Designing a small binder for a DUF7710 domain

How do you grip a surface that mixes greasy rings, charged arms and exposed backbone? This site, on a DUF7710 domain-containing protein from Pseudomonadota, has all three: phenylalanines and a tryptophan, nearby arginines, and a strand edge available for hydrogen bonding. A partner must cover nonpolar surface while leaving polar groups something to bond with.

The target sequence: MNEHHQQKWIWVFTGESAQFCSAVFDDKALAEEWIRSQSVSGVLTRMPLNLSAYDWATGAGHFVPRWDEQKTPRFIQRFSCASLEHGHYVDGMQG

The starting design, a 63-residue minibinder: PTYTLQQIVLLPDKEDGKTYFIYVVDVKDENGVITRKYIMVPIEEKFDEDGIENYEFLDKPPY

The two are predicted to dock like this:
């Protein structure tokens, strides 16, 4: 594998009480401007592009699966990590 | 009530030296109203999804 280690990151907004995200941005300032301008509430999370949260966490040694169940599709599809940079917003303002 | 496991969040804890999984659970009551609850489990403990009602539910995410 080549030594191209530049990981791209995106910002994903998921509204308060929402099941699905409603916006994605490649620039935090753009995300926060939209959040402020629309006075929305929710969580803005920094996510790796083209890399799952599970693969990010396991690939850097942040998480080592302990049981076979933690290597199953059902576990992987639900996985996230609080070390992914995120912010909580209420009525357009970071809380 | 009906319990649906929605997400599993690894929470590396910097304060007590322990790492937790946070299980994000949607709870549907008898009226069909869904509320989101959270369960904190040390990563050394195996989570029992079939016994989800036996865990202590938190109202706010601990992350």
């Amino acid at each position: 594998m080549n030594e191209h280690h530049q990981q791209k990151w995106i910002w994903v907004f998921t509204g308060e009480s929402a099941q699905f995200c409603s916006a994605v941005f490649d620039d935090k300032a753009l995300a926060e401007e939209w959040i402020r301008s629309q006075s929305v509430s929710g969580v803005l999370t920094r996510m790796p592009l083209n890399l799952s949260a599970y693969d990010w966490a396991t690939g850097a040694g942040h998480f080592v699966p302990r049981w076979d169940e933690q290597k199953t599709p059902r576990f992987i599809q639900r996985f996230s990590c609080a070390s992914l940079e995120h912010g909580h917003y209420v009525d357009g303002m970071q809380g | 009530p009906t319990y649906t496991l929605q997400q599993i969040v690894l929470l590396p804890d910097k304060e007590d030296g322990k790492t937790y999984f946070i299980y994000v659970v949607d709870v549907k009551d008898e009226n069909g109203v869904i509320t989101r609850k959270y369960i904190m489990v040390p990563i050394e403990e195996k989570f029992d999804e079939d016994g989800i009602e036996n865990y202590e539910f938190l109202d706010k995410p601990p992350y």

All structures and binding changes here are computed, and none has been checked by experiment. In the starting model, the binder's first strand pairs with the backbone of target Arg78, Ser80 and Ala82. Each mutant is made from the incumbent, the best design so far, and compared with it. A substitution is kept only if it improves on the incumbent.

Does T35Y make the binder hold the target better? Result: no, predicted binding stays about the same. Binder Thr35, on the third strand, has no lasting contact with the target, and neither does tyrosine. A few contacts shift along the first strand, with no evident net effect.

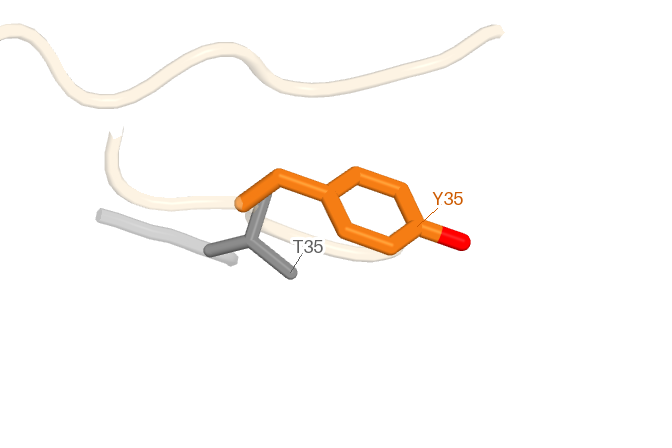
T35Y, with the old side chain gray and the new one orange; target residues, blue in close-ups, are too distant to appear here. Here and below, any dashes link polar atoms that lie close in one sampled model; the discussion ignores those that don't recur across predictions.

Where does I8N belong: stronger binder, weaker binder or no change? Result: a far weaker binder, by prediction. Binder Ile8 lies against target Phe75 and Arg78 while its backbone pairs with Arg78 and Ser80. The asparagine mutant cannot be placed reliably on the target. A polar amide is probably a poor cover for this patch.

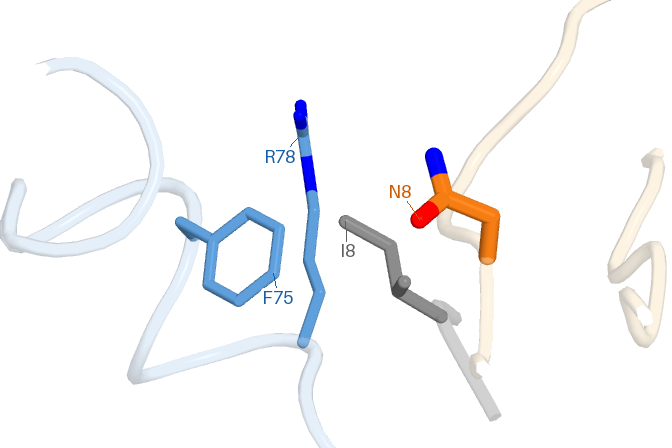
I8N laid onto the earlier design's pose, with target Phe75 and Arg78.

After L5Y, does the binder bind more or less avidly? Result: far less avidly, the model suggests. Binder Leu5, early in the first strand, rests on target Arg78. With tyrosine, no dependable bound arrangement emerges. Perhaps the rigid ring fits along the arginine less well than leucine does.

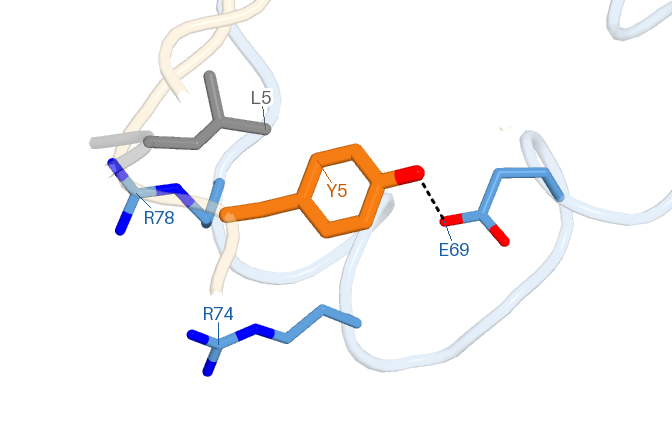
L5Y with target Glu69, Arg74 and Arg78.

Does Y63A improve binding? Result: no, computed binding is about level. The binder's terminal Tyr63 touches target Ala82, and alanine keeps no steady contact. That touch appears to be worth little in this design.

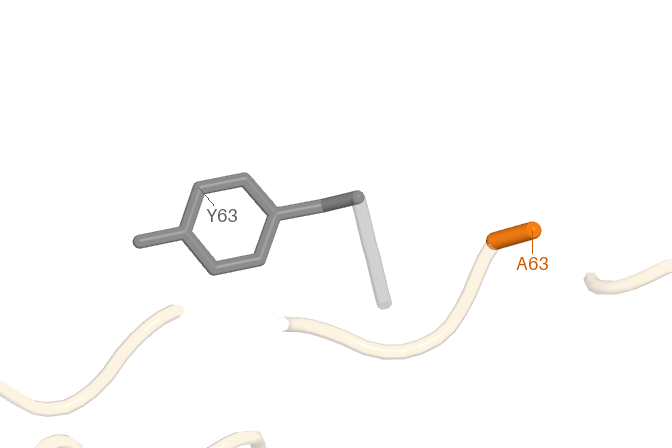
Y63A, with the old binder laid onto the new pose and no target residue near enough to draw.

Is L10N stronger, weaker or unchanged? Result: predicted to be far weaker. Binder Leu10, on the first strand, meets target Phe63, Phe79 and Cys81, and its backbone bonds to Ser80 and Ala82. The mutant finds no convincing way to dock. The likely difficulty is taking an amide out of water and setting it among nonpolar side chains.

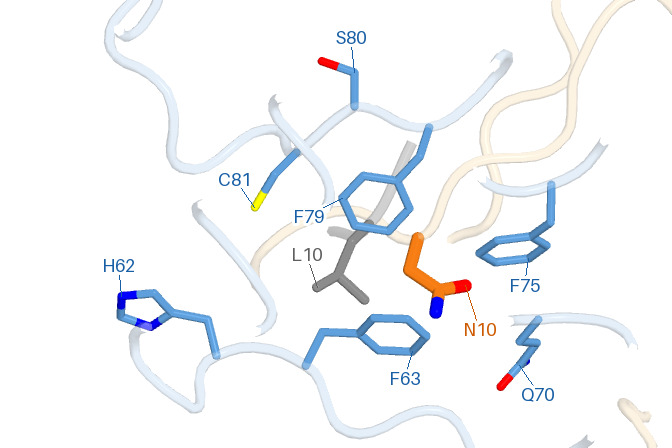
L10N laid onto the earlier design's pose, with target residues including Phe63, Phe79 and Cys81.

Does I8L tighten or loosen the hold? Result: it loosens the modelled hold greatly. Leucine is about as greasy as binder Ile8, yet the fit against target Phe75 and Arg78 gives way to an uncertain placement. Since asparagine also fails, shape may be decisive: isoleucine branches next to the backbone, which favors strands, and neither replacement does.

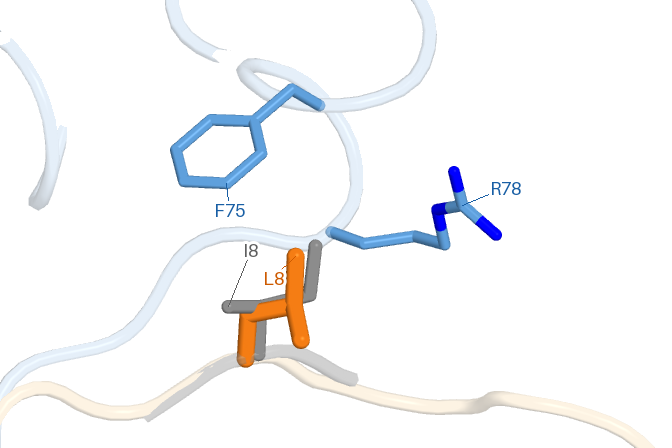
I8L with target Phe75 and Arg78.

Does V9S help the binder? Result: no, it is predicted to bind worse. Binder Val9 lies over target Ser80, Cys81 and Ala82, amid the strand pairing. With serine, the binder's position is in doubt. Serine offers less nonpolar surface and less preference for a strand, and either loss could matter.

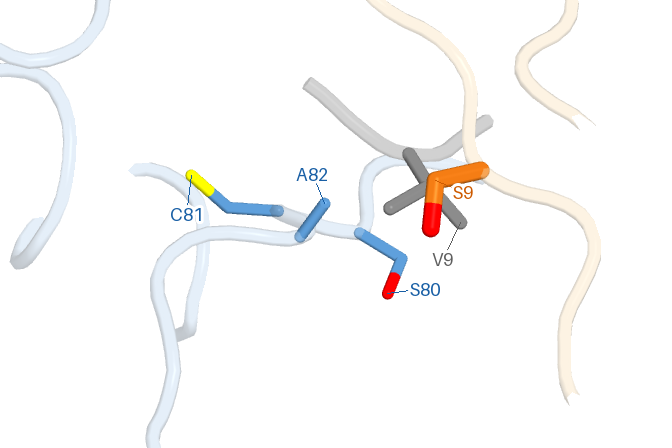
V9S with target Ser80, Cys81 and Ala82.

Which bin takes K46P: stronger, weaker or no change? Result: a stronger predicted binder, and the new incumbent. Binder Lys46, in a loop, leans on target Trp67 and Glu69, whereas proline only grazes Trp67. Elsewhere, binder Leu10 gains contact with target His62, and binder Tyr63 gains a backbone hydrogen bond to target His88. Proline restricts the backbone, so it may settle the loop in a way that helps the whole binder sit better.

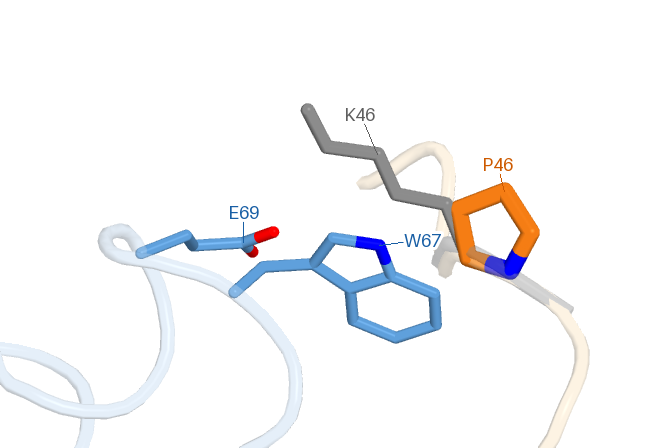
K46P with target Trp67 and Glu69.

After E49D, is binding more or less avid? Result: apparently neither, as computed. Binder Glu49, in a loop, forms salt bridges with target Arg74 and Arg78. The shorter aspartate loses them, while binder Leu5 gains a backbone hydrogen bond to Arg78. Either that compensates or the bridges contribute little.

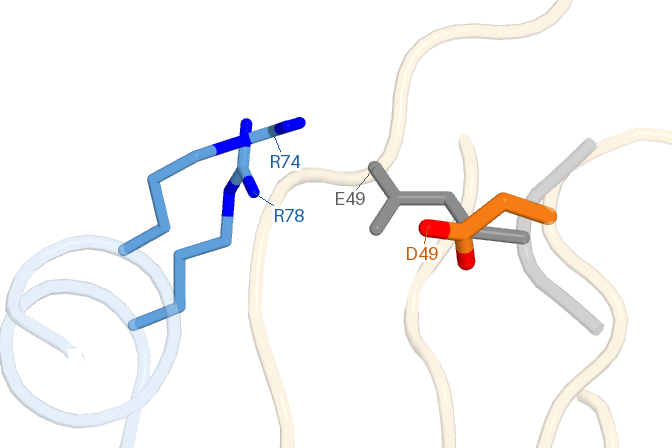
E49D with target Arg74 and Arg78.

Does Q7Y make a better binder? Result: no, expected binding hardly moves. Binder Gln7, on the first strand, merely brushes target Arg78 and Ser80, and tyrosine just reaches target Gln19 and Arg78. Neither side chain seems engaged enough to matter.

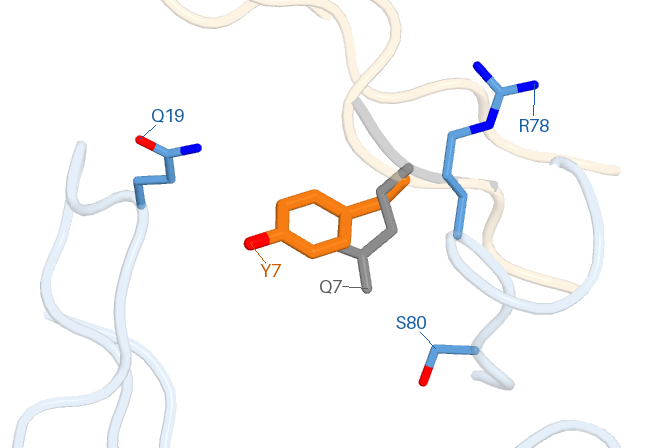
Q7Y with target Gln19, Arg78 and Ser80.

How would you class E49W: stronger, weaker or the same? Result: about the same, in the prediction. Tryptophan gives up the bridges to target Arg74 and Arg78 and finds no stable partner. Binder Leu5 again gains its backbone bond to Arg78, and binder Leu10 leaves target His62. Two very different replacements now suggest that the glutamate is dispensable.

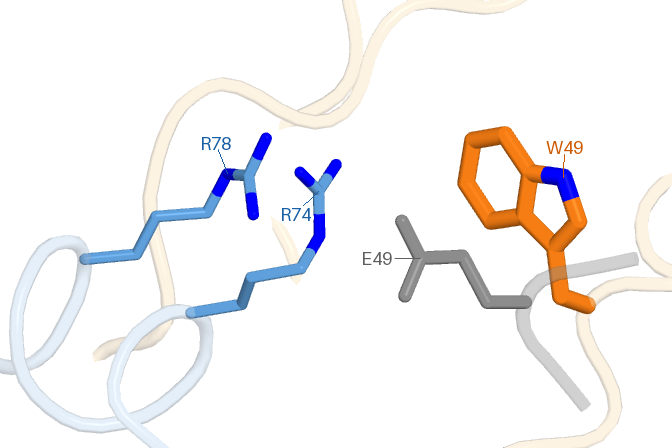
E49W with target Arg74 and Arg78.

With Y63W, does the binder cling more or less tightly? Result: far less tightly, by computation. In the incumbent, binder Tyr63 rests on target His88 and makes a backbone hydrogen bond to it. Tryptophan lies against target Ala82 and His86 instead, and binder Gln7 and Val9 gain contacts with target Ser80. The larger ring may displace the binder's tail, though the contacts do not fully explain so large a loss. Alanine was tolerated here, but before the His88 bond appeared.

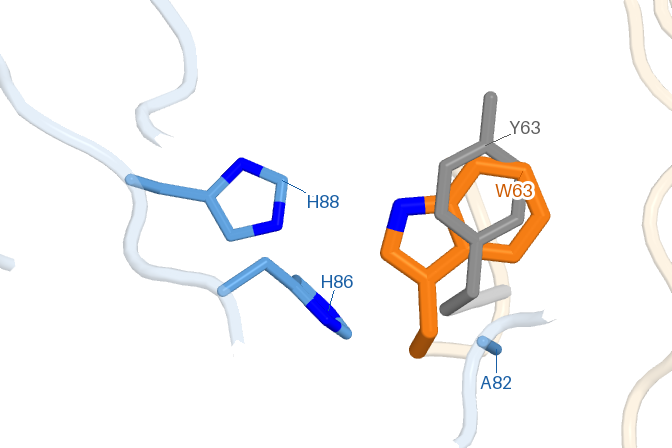
Y63W with target Ala82, His86 and His88.

Does F21M improve the grip? Result: yes, predicted binding goes up, and this mutant becomes the incumbent. Binder Phe21 reaches from the second strand to target Phe63, Phe75 and Phe79, while methionine here touches only Phe63. Lost contacts hardly explain a gain, but a flexible nonpolar chain may fit beside these rings with less strain.

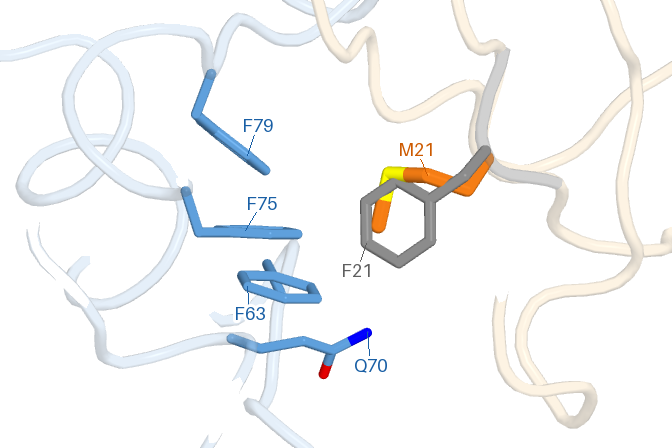
F21M with target Phe63, Gln70, Phe75 and Phe79.

Does P46R count as stronger, weaker or unchanged? Result: weaker, as modelled. Arginine keeps binder Pro46's contact with target Trp67 and adds a salt bridge to target Glu69. However, binder Pro12 leaves target Cys81, binder Glu49 loses its bridge to target Arg78, and the tail's bond to target His88 goes. Proline has now beaten both lysine and arginine, suggesting that loop shape outweighs charge here.

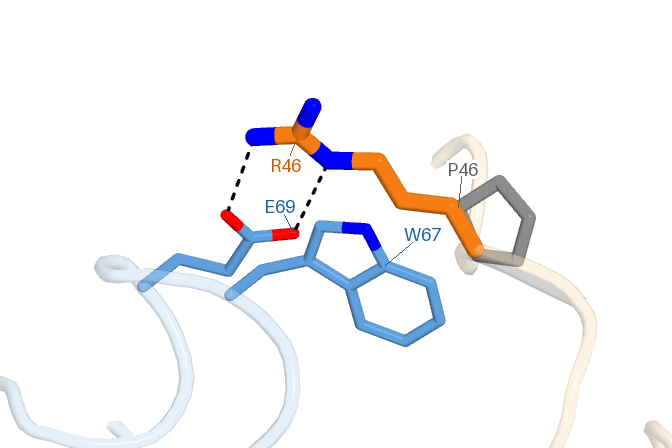
P46R with target Trp67 and Glu69.

After L10A, is the target held more or less avidly? Result: more avidly, the prediction says, so the incumbent takes on this substitution. Binder Ala10 gives up leucine's contact with target His62 but keeps target Phe63, Phe79 and Cys81, along with the strand pairing. Binder Ile43 moves its backbone hydrogen bond from target Arg66 to Gln70, and binder Glu44 gains a salt bridge with Arg66. A methyl group may let the surfaces settle together without the polar cost of asparagine.

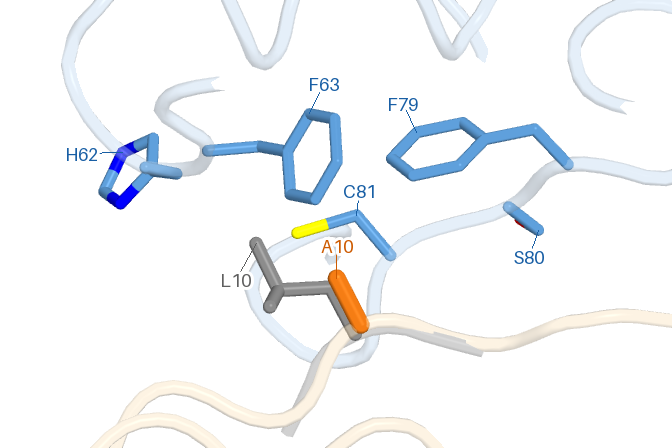
L10A with target His62, Phe63, Phe79, Ser80 and Cys81.

Does E44D strengthen binding? Result: no, it is predicted to stay about the same. At this binder loop position, aspartate preserves glutamate's salt bridge to target Arg66, although binder Ile43 loses its bond to target Gln70. Either acid seems adequate.

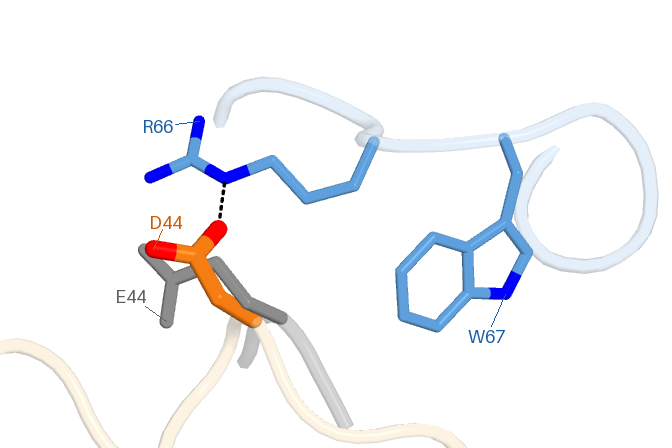
E44D with target Arg66 and Trp67.

Where would you put M21R: stronger, weaker or no change? Result: a far weaker binder in the model. Binder Met21 by now touches target Phe63 and Phe75, and arginine retains only Phe63. Binder Pro12 loses target Cys81, and binder Ile43 loses target Phe63 and Gln70, while binder Gln7 gains a hydrogen bond to the backbone of target Arg78. A charge among phenylalanines is probably costly, however flexible its chain.

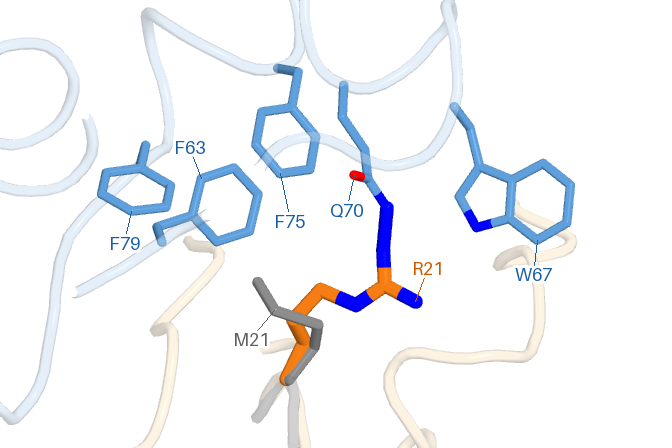
M21R with target residues including Phe63, Phe75 and Phe79.

After L5F, is the hold firmer or looser? Result: looser, according to the computation. Binder Leu5 sits against target Arg78, which phenylalanine scarcely reaches. Together with the tyrosine mutant, this suggests that aromatic rings suit the position poorly.

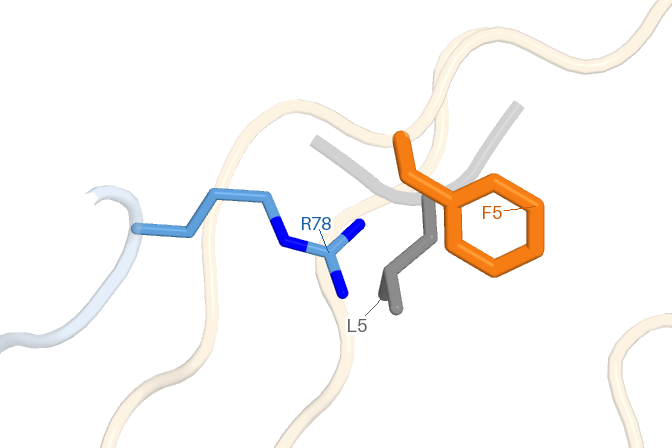
L5F with target Arg78.

The best design overall is L10A/F21M/K46P, with a confidently modelled interface and far better predicted binding than the start.

Its sequence: PTYTLQQIVALPDKEDGKTYMIYVVDVKDENGVITRKYIMVPIEEPFDEDGIENYEFLDKPPY

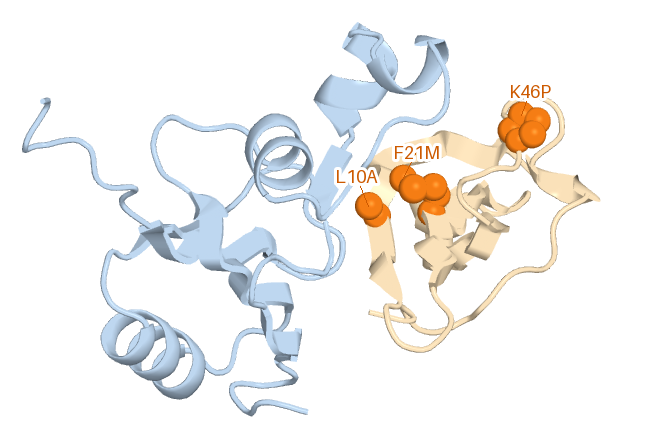
The whole final complex, with the target pale blue, the binder pale orange and the side chains changed by L10A/F21M/K46P as orange spheres.

What, then, does this target want? The predictions favor a binder strand paired with the backbone of target Arg78, Ser80 and Ala82. On that binder strand they favor leucine at 5, the branched Ile8 and Val9, and a small nonpolar residue at 10. Binder Met21 supplies flexible nonpolar cover for the target's phenylalanines, and binder Pro46 suits the loop beside target Trp67. Either acid serves at binder position 44, while Tyr63 is worth keeping against target His88. Binder positions 7, 35 and 49 tolerate the substitutions tried.

On the binder, the predictions disfavor polar replacements at 8, 9 and 10, leucine at 8, positive charge at 21 or 46, aromatic rings at 5 and tryptophan at 63. At this site they reward fit more than added bulk or an extra salt bridge.